Engineer: The target is tRNA threonylcarbamoyladenosine biosynthesis protein TsaE, from Actinomycetota.

Target sequence: MHLEILSESPGMTIELGKNFSKILTGGDIIIFSGELGGGKTTFISGLAGGLGVRENLSSPSFTILNQYQAGKLKLVHIDFYRLDGIDEFDNIGLDDHIYDSSSVICIEWGEKIQEYIKKDYLNICFNYIIEDGDSINKRIITFNSSNSYWDKKLAKLKKVLARVDIKYI

Starting minibinder sequence: SEREKRVEAWKREILRETRGMAERDRYLIFLLFEYESLANDISKESFEEFMKEVRKAKAEGVKDIDKLLEKLEKILQ

Here is the predicted structure of the unmutated complex.
């Protein structure tokens, strides 16, 4: 299943992340990809807020993995950019987090690990739209599911977005 | 908001000014700024100092990205 959303502003990207959090449950895995400055961090901040994370998010690039309390859930934020191989994935205890049913897992640069994740996951890709020069606030945010679990969750997301008048392509 | 517009303009400046750096260094510098801008209300003076250090690092070549990131983090806090 494929869902594509035009975001007109950083504020809209935050709201999209917040509304996306409404369909998340423990054990869910989201892999984020796309262009630098494409809105991943902005979206994740909205997602975290929607889950009930009260503290500001810290960059995972220093520590590779950060954890946040989100009510009864735990938000786990991982960035694989610094890691170069599968042996390093074992060193961070990736399996312990992936199979924790109380955790929602957000992965940046997950292209390096996709083939090693044995659970169903959702891909969200972030891109610029270049219409009128170098700088534009518009983003294309693409939700891609290749499994029945996330197909059903994306169908629920469509209902959530309809209630708040967020349109999809 | 005016803060939101200012931060977005600064993000674009960082992306422009870091073109030609190693992609790893560019990514980590930008990511640091993104997260610090969520945590802090970054002053114009702090951003100017941040950009001064980024331009200096670009001109000299980044030898230790972690030391640069630590310096940049202190500037933004």
């Amino acid at each position: 299943m494929h869902l594509e959303i035009l975001s007109e502003s950083p504020g809209m990207t935050i709201e999209l992340g917040k509304n996306f959090s409404k369909i998340l449950t423990g054990g869910d895995i989201i892999i984020f990809s796309g262009e630098l400055g494409g809105g991943k961090t902005t979206f994740i901040s909205g997602l975290a807020g929607g889950l009930g994370v009260r503290e500001n998010l810290s960059s995972p690039s220093f520590t590779i993995l950060n954890q946040y309390q989100a009510g009864k859930l735990k938000l786990v934020h991982i960035d694989f950019y610094r890691l170069d191989g599968i042996d390093e994935f074992d060193n961070i205890g990736l399996d312990d987090h992936i199979y924790d049913s109380s955790s929602v897992i957000c992965i940046e640069w997950g292209e390096k690990i996709q083939e090693y994740i044995k659970k169903d996951y959702l891909n969200i890709c972030f891109n610029y739209i270049i219409e009128d020069g170098d700088s534009i606030n518009k983003r294309i945010i693409t939700f891609n599911s290749s499994n029945s679990y996330w197909d059903k969750k994306l169908a629920k997301l469509k209902k959530v977005l309809a209630r708040v008048d967020i349109k999809y392509i | 908001s005016e803060r939101e517009k200012r931060v977005e303009a600064w993000k674009r400046e960082i992306l422009r000014e870091t073109r030609g750096m190693a992609e790893r260094d560019r990514y980590l510098i930008f990511l640091l700024f993104e997260y610090e801008s969520l945590a802090n209300d970054i002053s114009k003076e702090s951003f100017e100092e941040f950009m001064k250090e980024v331009r200096k690092a670009k001109a000299e070549g980044v030898k230790d990205i972690d030391k640069l990131l630590e310096k940049l983090e202190k500037i933004l806090q």

All structures and effects on binding discussed here are computed predictions, not laboratory measurements.

What does Y27M+Y35N do to the starting binder?

Analyst: Both tyrosines sit on binder helix 2. Y27 lies against target L36 and Y81 and hydrogen-bonds to D79 and W109. Y35 covers target T41 and the L57 to P60 loop, bonding to H77 and E108. Predicted affinity decreases sharply. The binder has no reliable placement, plausibly because two rings and their hydroxyls are gone, though their separate costs are unknown. The start remains the baseline.

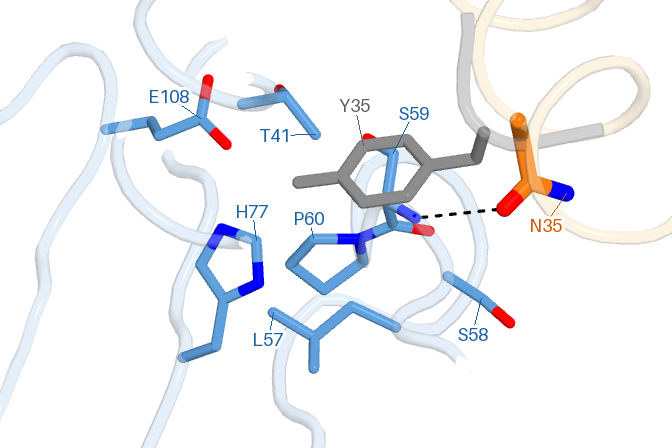
Y35N beside target T41, H77 and E108, with the old side chain gray, the new one orange and target residues blue. Only one of the repeated predictions is pictured each time, with dashes for its possible hydrogen bonds; only those that persist from model to model count as bonds in the text.

Engineer: What about L28G, on the same helix?

Analyst: L28 rests on target R82. The substitution is predicted to be neutral and is not kept. Glycine only grazes target S61. Binder Y27 loses its bond to target W109 while binder E8 reaches target I136, so small changes may cancel.

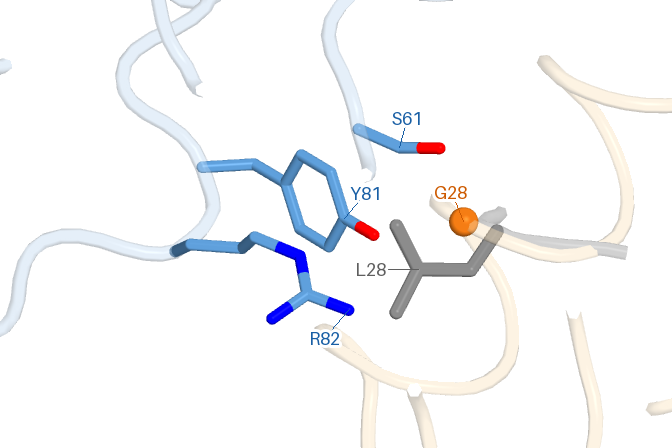
L28G near target S61, Y81 and R82.

Engineer: And Y27M+L38S?

Analyst: Y27 bonds to target D79 and W109, while L38, further along helix 2, skims target T41, S45 and N56. The pair is predicted to be severely damaging and is dropped. No dependable complex emerges. Losing Y27 is the likelier cause, but this design does not isolate it.

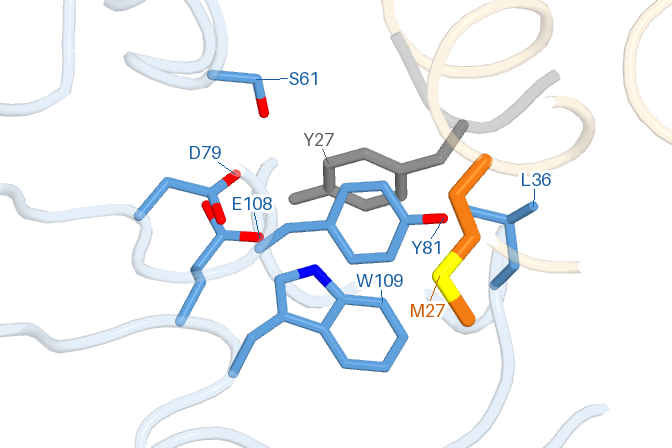
Y27M among target L36, D79, Y81 and W109.

Engineer: How does E34L fare?

Analyst: E34, on helix 2, touches target T41 and hydrogen-bonds to it. Leucine comes out far behind in the prediction, so glutamate stays. The binding mode becomes uncertain, perhaps because a purely hydrophobic side chain suits this polar spot poorly.

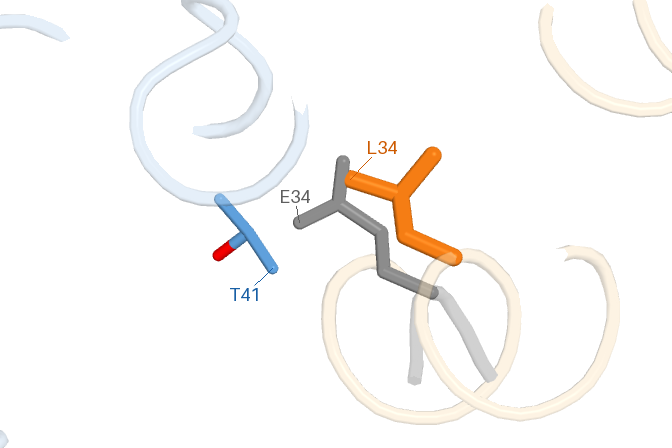
E34L next to target T41.

Engineer: What happens with Y27W+L32F?

Analyst: Y27 sits among target L36, D79, Y81 and W109, and L32, also on helix 2, brushes target F62. The combination is predicted to be deleterious and is set aside. The larger rings may be hard to fit, but there is no trustworthy arrangement to confirm that.

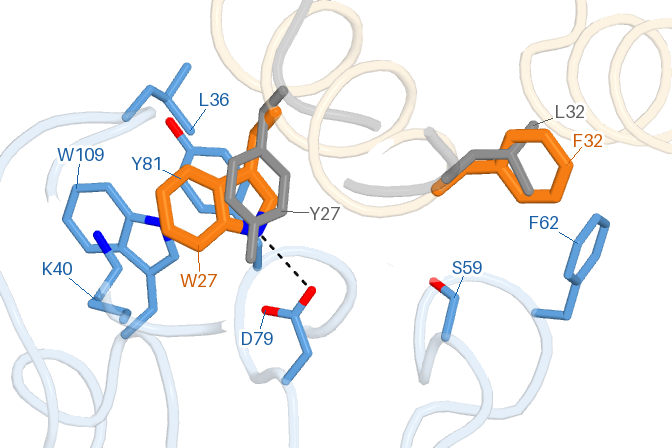
Y27W+L32F with target L36, F62, D79, Y81 and W109.

Engineer: What about E4L+L31Q?

Analyst: E4, on helix 1, has only glancing contact with target P10 and G11. L31, on helix 2, sits loosely by target T41, S59, S61 and D79. Predicted affinity increases, and this becomes the baseline. L4 now leans on target I14, and Q31 hydrogen-bonds to target T41 and S61, though binder E23 loses a backbone bond to target Y81. Each new side chain seems to match its surroundings better, one hydrophobic and one polar, and either could account for the gain.

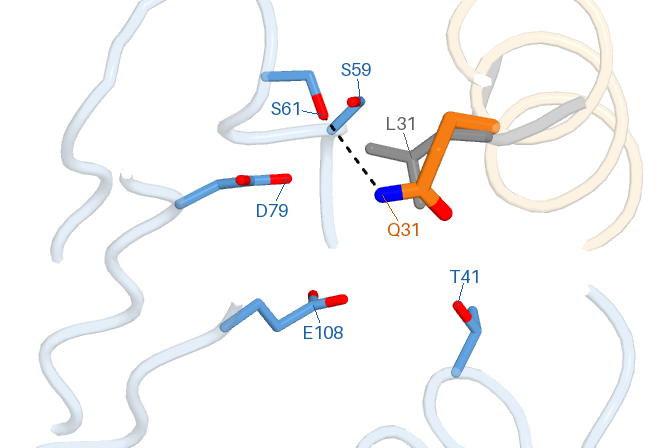
L31Q among target T41, S59, S61 and D79.

Engineer: On that baseline, what does Y27W+A39Q do?

Analyst: Y27 still bonds to target D79 and W109, and A39, on helix 2, lies against target N56. The design is predicted to destabilize the complex greatly and is discarded. W27 still contacts target L36, Y81 and W109 but makes neither hydrogen bond. Q39 hardly reaches target N56, and binder L4 leaves target I14. The missing hydroxyl may matter, though A39Q could share the blame.

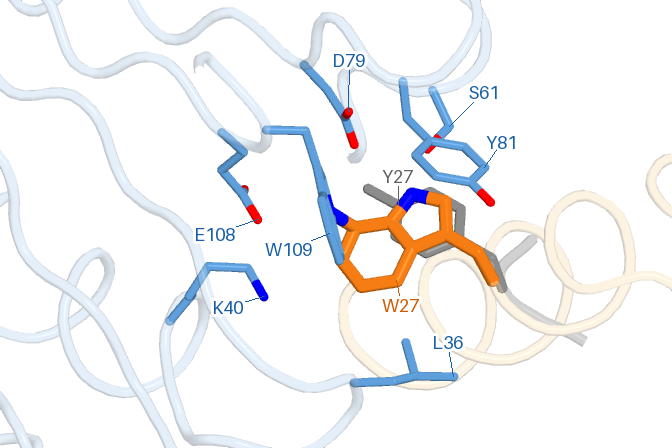
Y27W beside target L36, D79, Y81 and W109.

Engineer: And Y27L alone?

Analyst: It replaces the same tyrosine, with its packing and its bonds to target D79 and W109. Predicted affinity decreases, so Y27 stays. Leucine still touches target L36, Y81 and W109 but has no side-chain group to hydrogen-bond with. Taken with the methionine and tryptophan designs, this suggests that hydrophobic bulk cannot replace tyrosine's shape and hydroxyl.

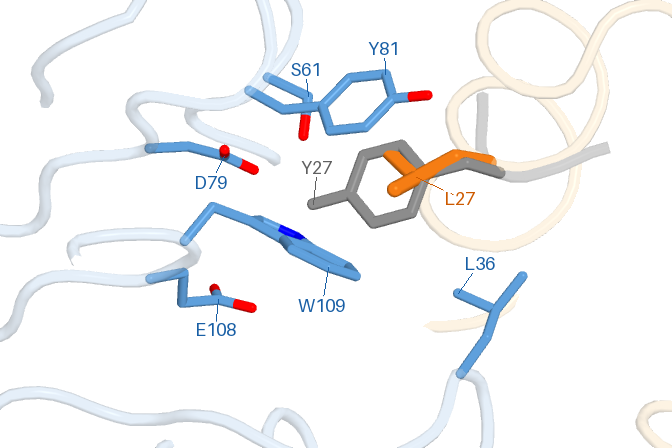
Y27L beside target L36, D79, Y81 and W109.

Engineer: How about E70L?

Analyst: E70, on helix 4, has no lasting contact with the target. The substitution is predicted to be tolerated, without a gain, and is not adopted. Leucine finds no partner either, which probably explains the result.

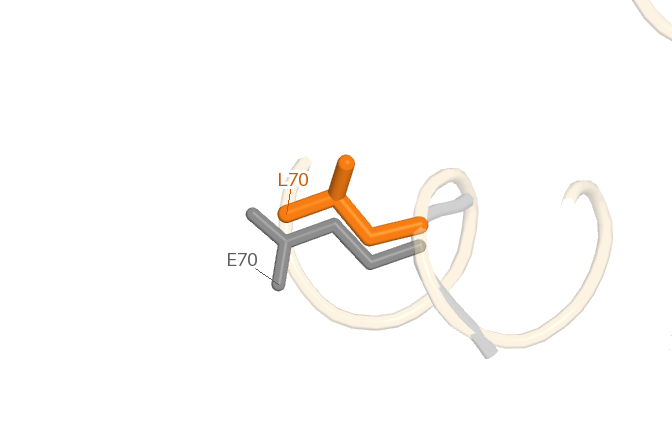
E70L, with no target residue near enough to draw.

Engineer: What does Y35K do?

Analyst: Y35 spreads across target T41, H77 and the L57 to P60 loop. Lysine is predicted to be strongly deleterious, leaving the baseline as it is. It retains only target T41 and S59. Binder E36 picks up target S59 and binder L38 meets target T41, while binder R24 loses its backbone bond to target Y81. A thin, charged chain apparently cannot fill the space of the broad ring.

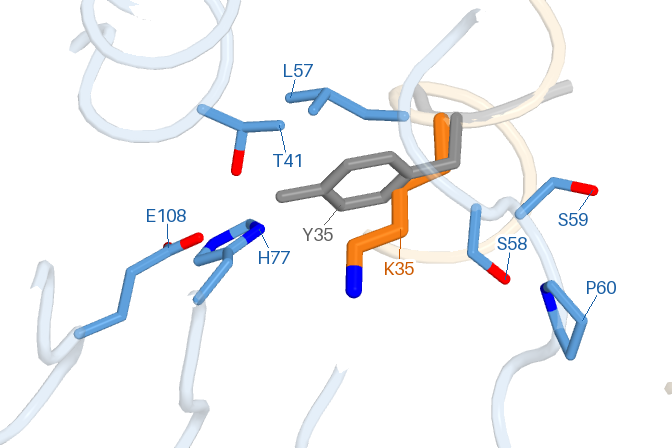
Y35K with target T41, L57 to P60, H77 and E108.

Engineer: And E8K+R26D?

Analyst: E8, on helix 1, touches target P10 and forms a salt bridge with R139. R26, on helix 2, just grazes target L36. The design comes out far behind in the prediction and is dropped. It has no well-defined placement. Lysine may repel target R139, but the two charge reversals cannot be separated.

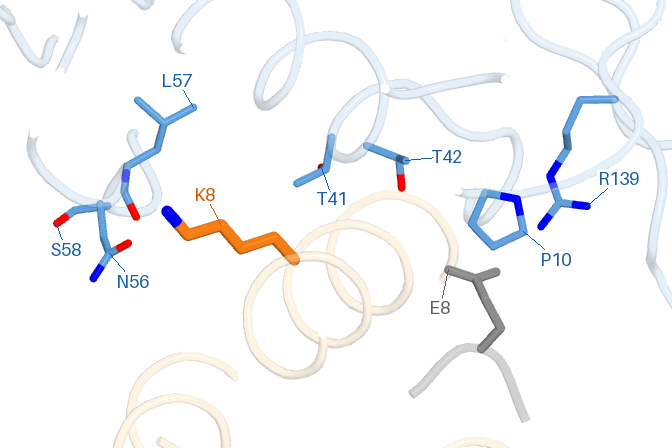
E8K laid onto the earlier design's pose, with target residues including P10 and R139.

Engineer: What happens with F30M?

Analyst: F30, on helix 2, lies over the target loop at L36 and G37. Methionine is predicted to be beneficial and joins the baseline. It keeps both contacts. Binder K11 now meets target G37 and bonds to its backbone, and binder L4 adds target P10, although binder Y27 loses its bond to target W109. The more flexible side chain may let helix 1 settle closer.

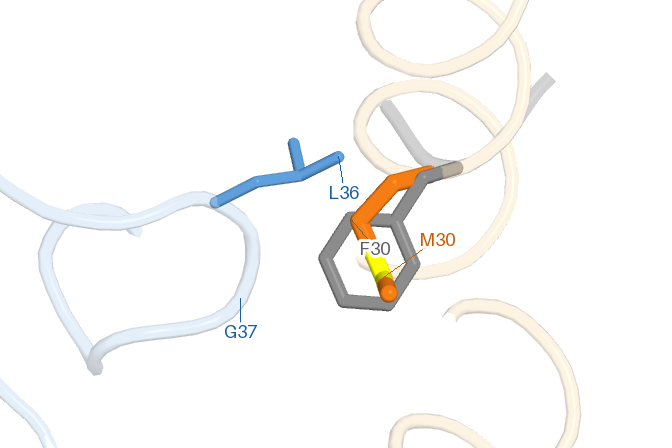
F30M against target L36 and G37.

Engineer: How does E8I+Q31L fare?

Analyst: E8 contacts target P10 and pairs with R139, while Q31 bonds to target S61 and D79 in this baseline. Predicted affinity decreases steeply, and neither substitution is kept. The bound arrangement is unresolved. Neither new side chain can make those polar interactions, a likely reason, though the share of each is unknown.

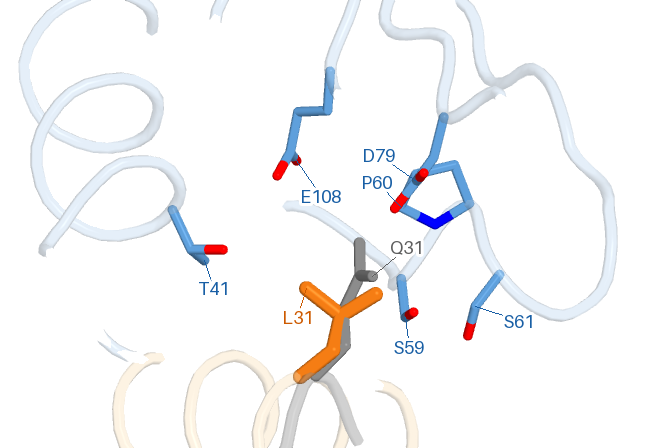
Q31L among target T41, S59, S61 and D79.

Engineer: What about K5E+L28F?

Analyst: K5, on helix 1, has no consistent target partner, and L28 now rests on target Y81. The pair is predicted to stabilize the complex and becomes the baseline. F28 spans target S61, Y81 and R82, while E5 lightly brushes target P10 and N137. Broader aromatic packing is a plausible reason, but the charge change may contribute. Binder E34 loses its hydrogen bond to target T41, so that bond alone probably does not explain the E34L result.

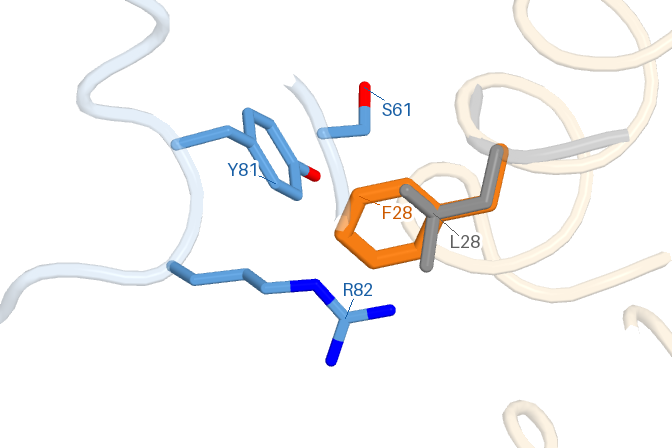
L28F beside target S61, Y81 and R82.

Engineer: And K67A?

Analyst: K67 is on helix 4 and does not regularly meet the target. The substitution is predicted to be neutral, so the baseline stands. Alanine is equally uninvolved, suggesting that this side chain adds little to the interface.

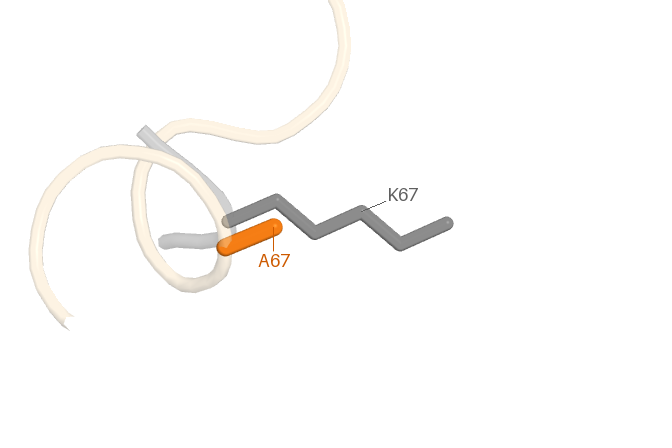
K67A, with no target residue within drawing range.

Engineer: What does K44R do?

Analyst: K44, on helix 3, makes no persistent target contact. The design comes out level in the prediction and is not carried forward. Arginine keeps the charge and gains no partner, so presumably little changes.

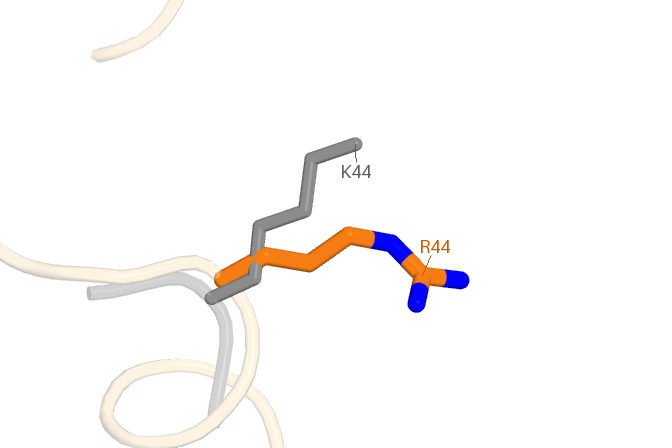
K44R, with no target residue close enough to show.

Engineer: How about Q31I+Y35M?

Analyst: Q31 bonds to target S61 and D79. Y35 covers target T41 and the L57 to P60 loop, bonding to H77 and E108. The pair is predicted to be highly damaging and is rejected. Those hydrogen bonds vanish, I31 scarcely reaches the target, and M35 holds only target L57 to S59. Binder L38 also leaves target T41. New contacts from binder E23, Y27 and L32 to target Y81, L36 and F62, respectively, apparently cannot make up for the combined loss.

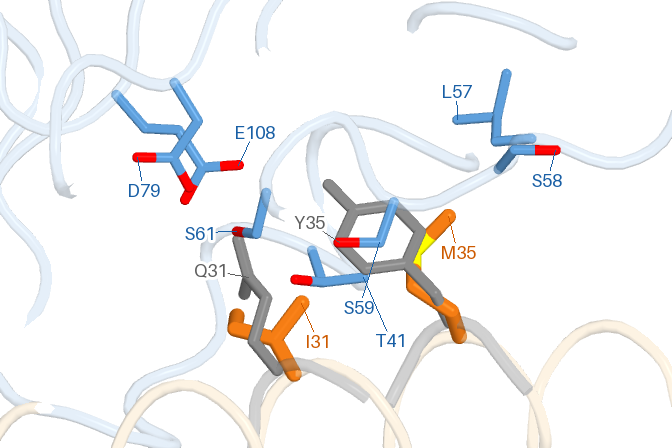
Q31I+Y35M with target T41, L57 to S59, S61, D79 and E108.

Engineer: Which design is best overall?

Analyst: The one carrying E4L+K5E+L28F+F30M+L31Q. It comes out far ahead of the start in the prediction, with a confidently modelled interface.

Final sequence: SERLERVEAWKREILRETRGMAERDRYFIMQLFEYESLANDISKESFEEFMKEVRKAKAEGVKDIDKLLEKLEKILQ

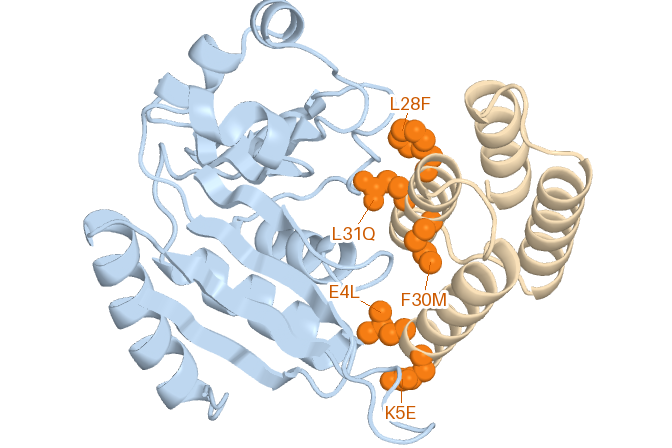
The whole final complex, with the target pale blue, the binder pale orange and side chains that differ from the start as orange spheres.

Engineer: What does this target want from a binder?

Analyst: The predictions favor a helix 2 that combines aromatic packing with well-placed polar groups. Tyrosine at binder position 27 lies against target Y81 and W109 and, in the final design, bonds to D79 and W109. Tyrosine at 35 covers the target's L57 to P60 loop and bonds to H77 and E108. Between them, glutamine at 31 reaches target S61 and D79. Methionine is preferred to phenylalanine at binder position 30, over target L36 and G37, and glutamate to leucine at 34, beside target T41.

Around that core, the favored design places hydrophobic L4 on target P10 and I14, and aromatic F28 on target S61, Y81 and R82, though neither substitution is assessed alone, and nor is L31Q. Binder E8 and D66 form salt bridges with target R139 and R82, respectively, and binder K11 bonds to the backbone of target G37.

The predictions argue against replacing either tyrosine or putting leucine at 34. On the evidence of paired substitutions only, they also discourage hydrophobic residues at 31 and losing the acid at 8. The substitutions at binder positions 44, 67 and 70, which lack steady target partners, offer no predicted gain.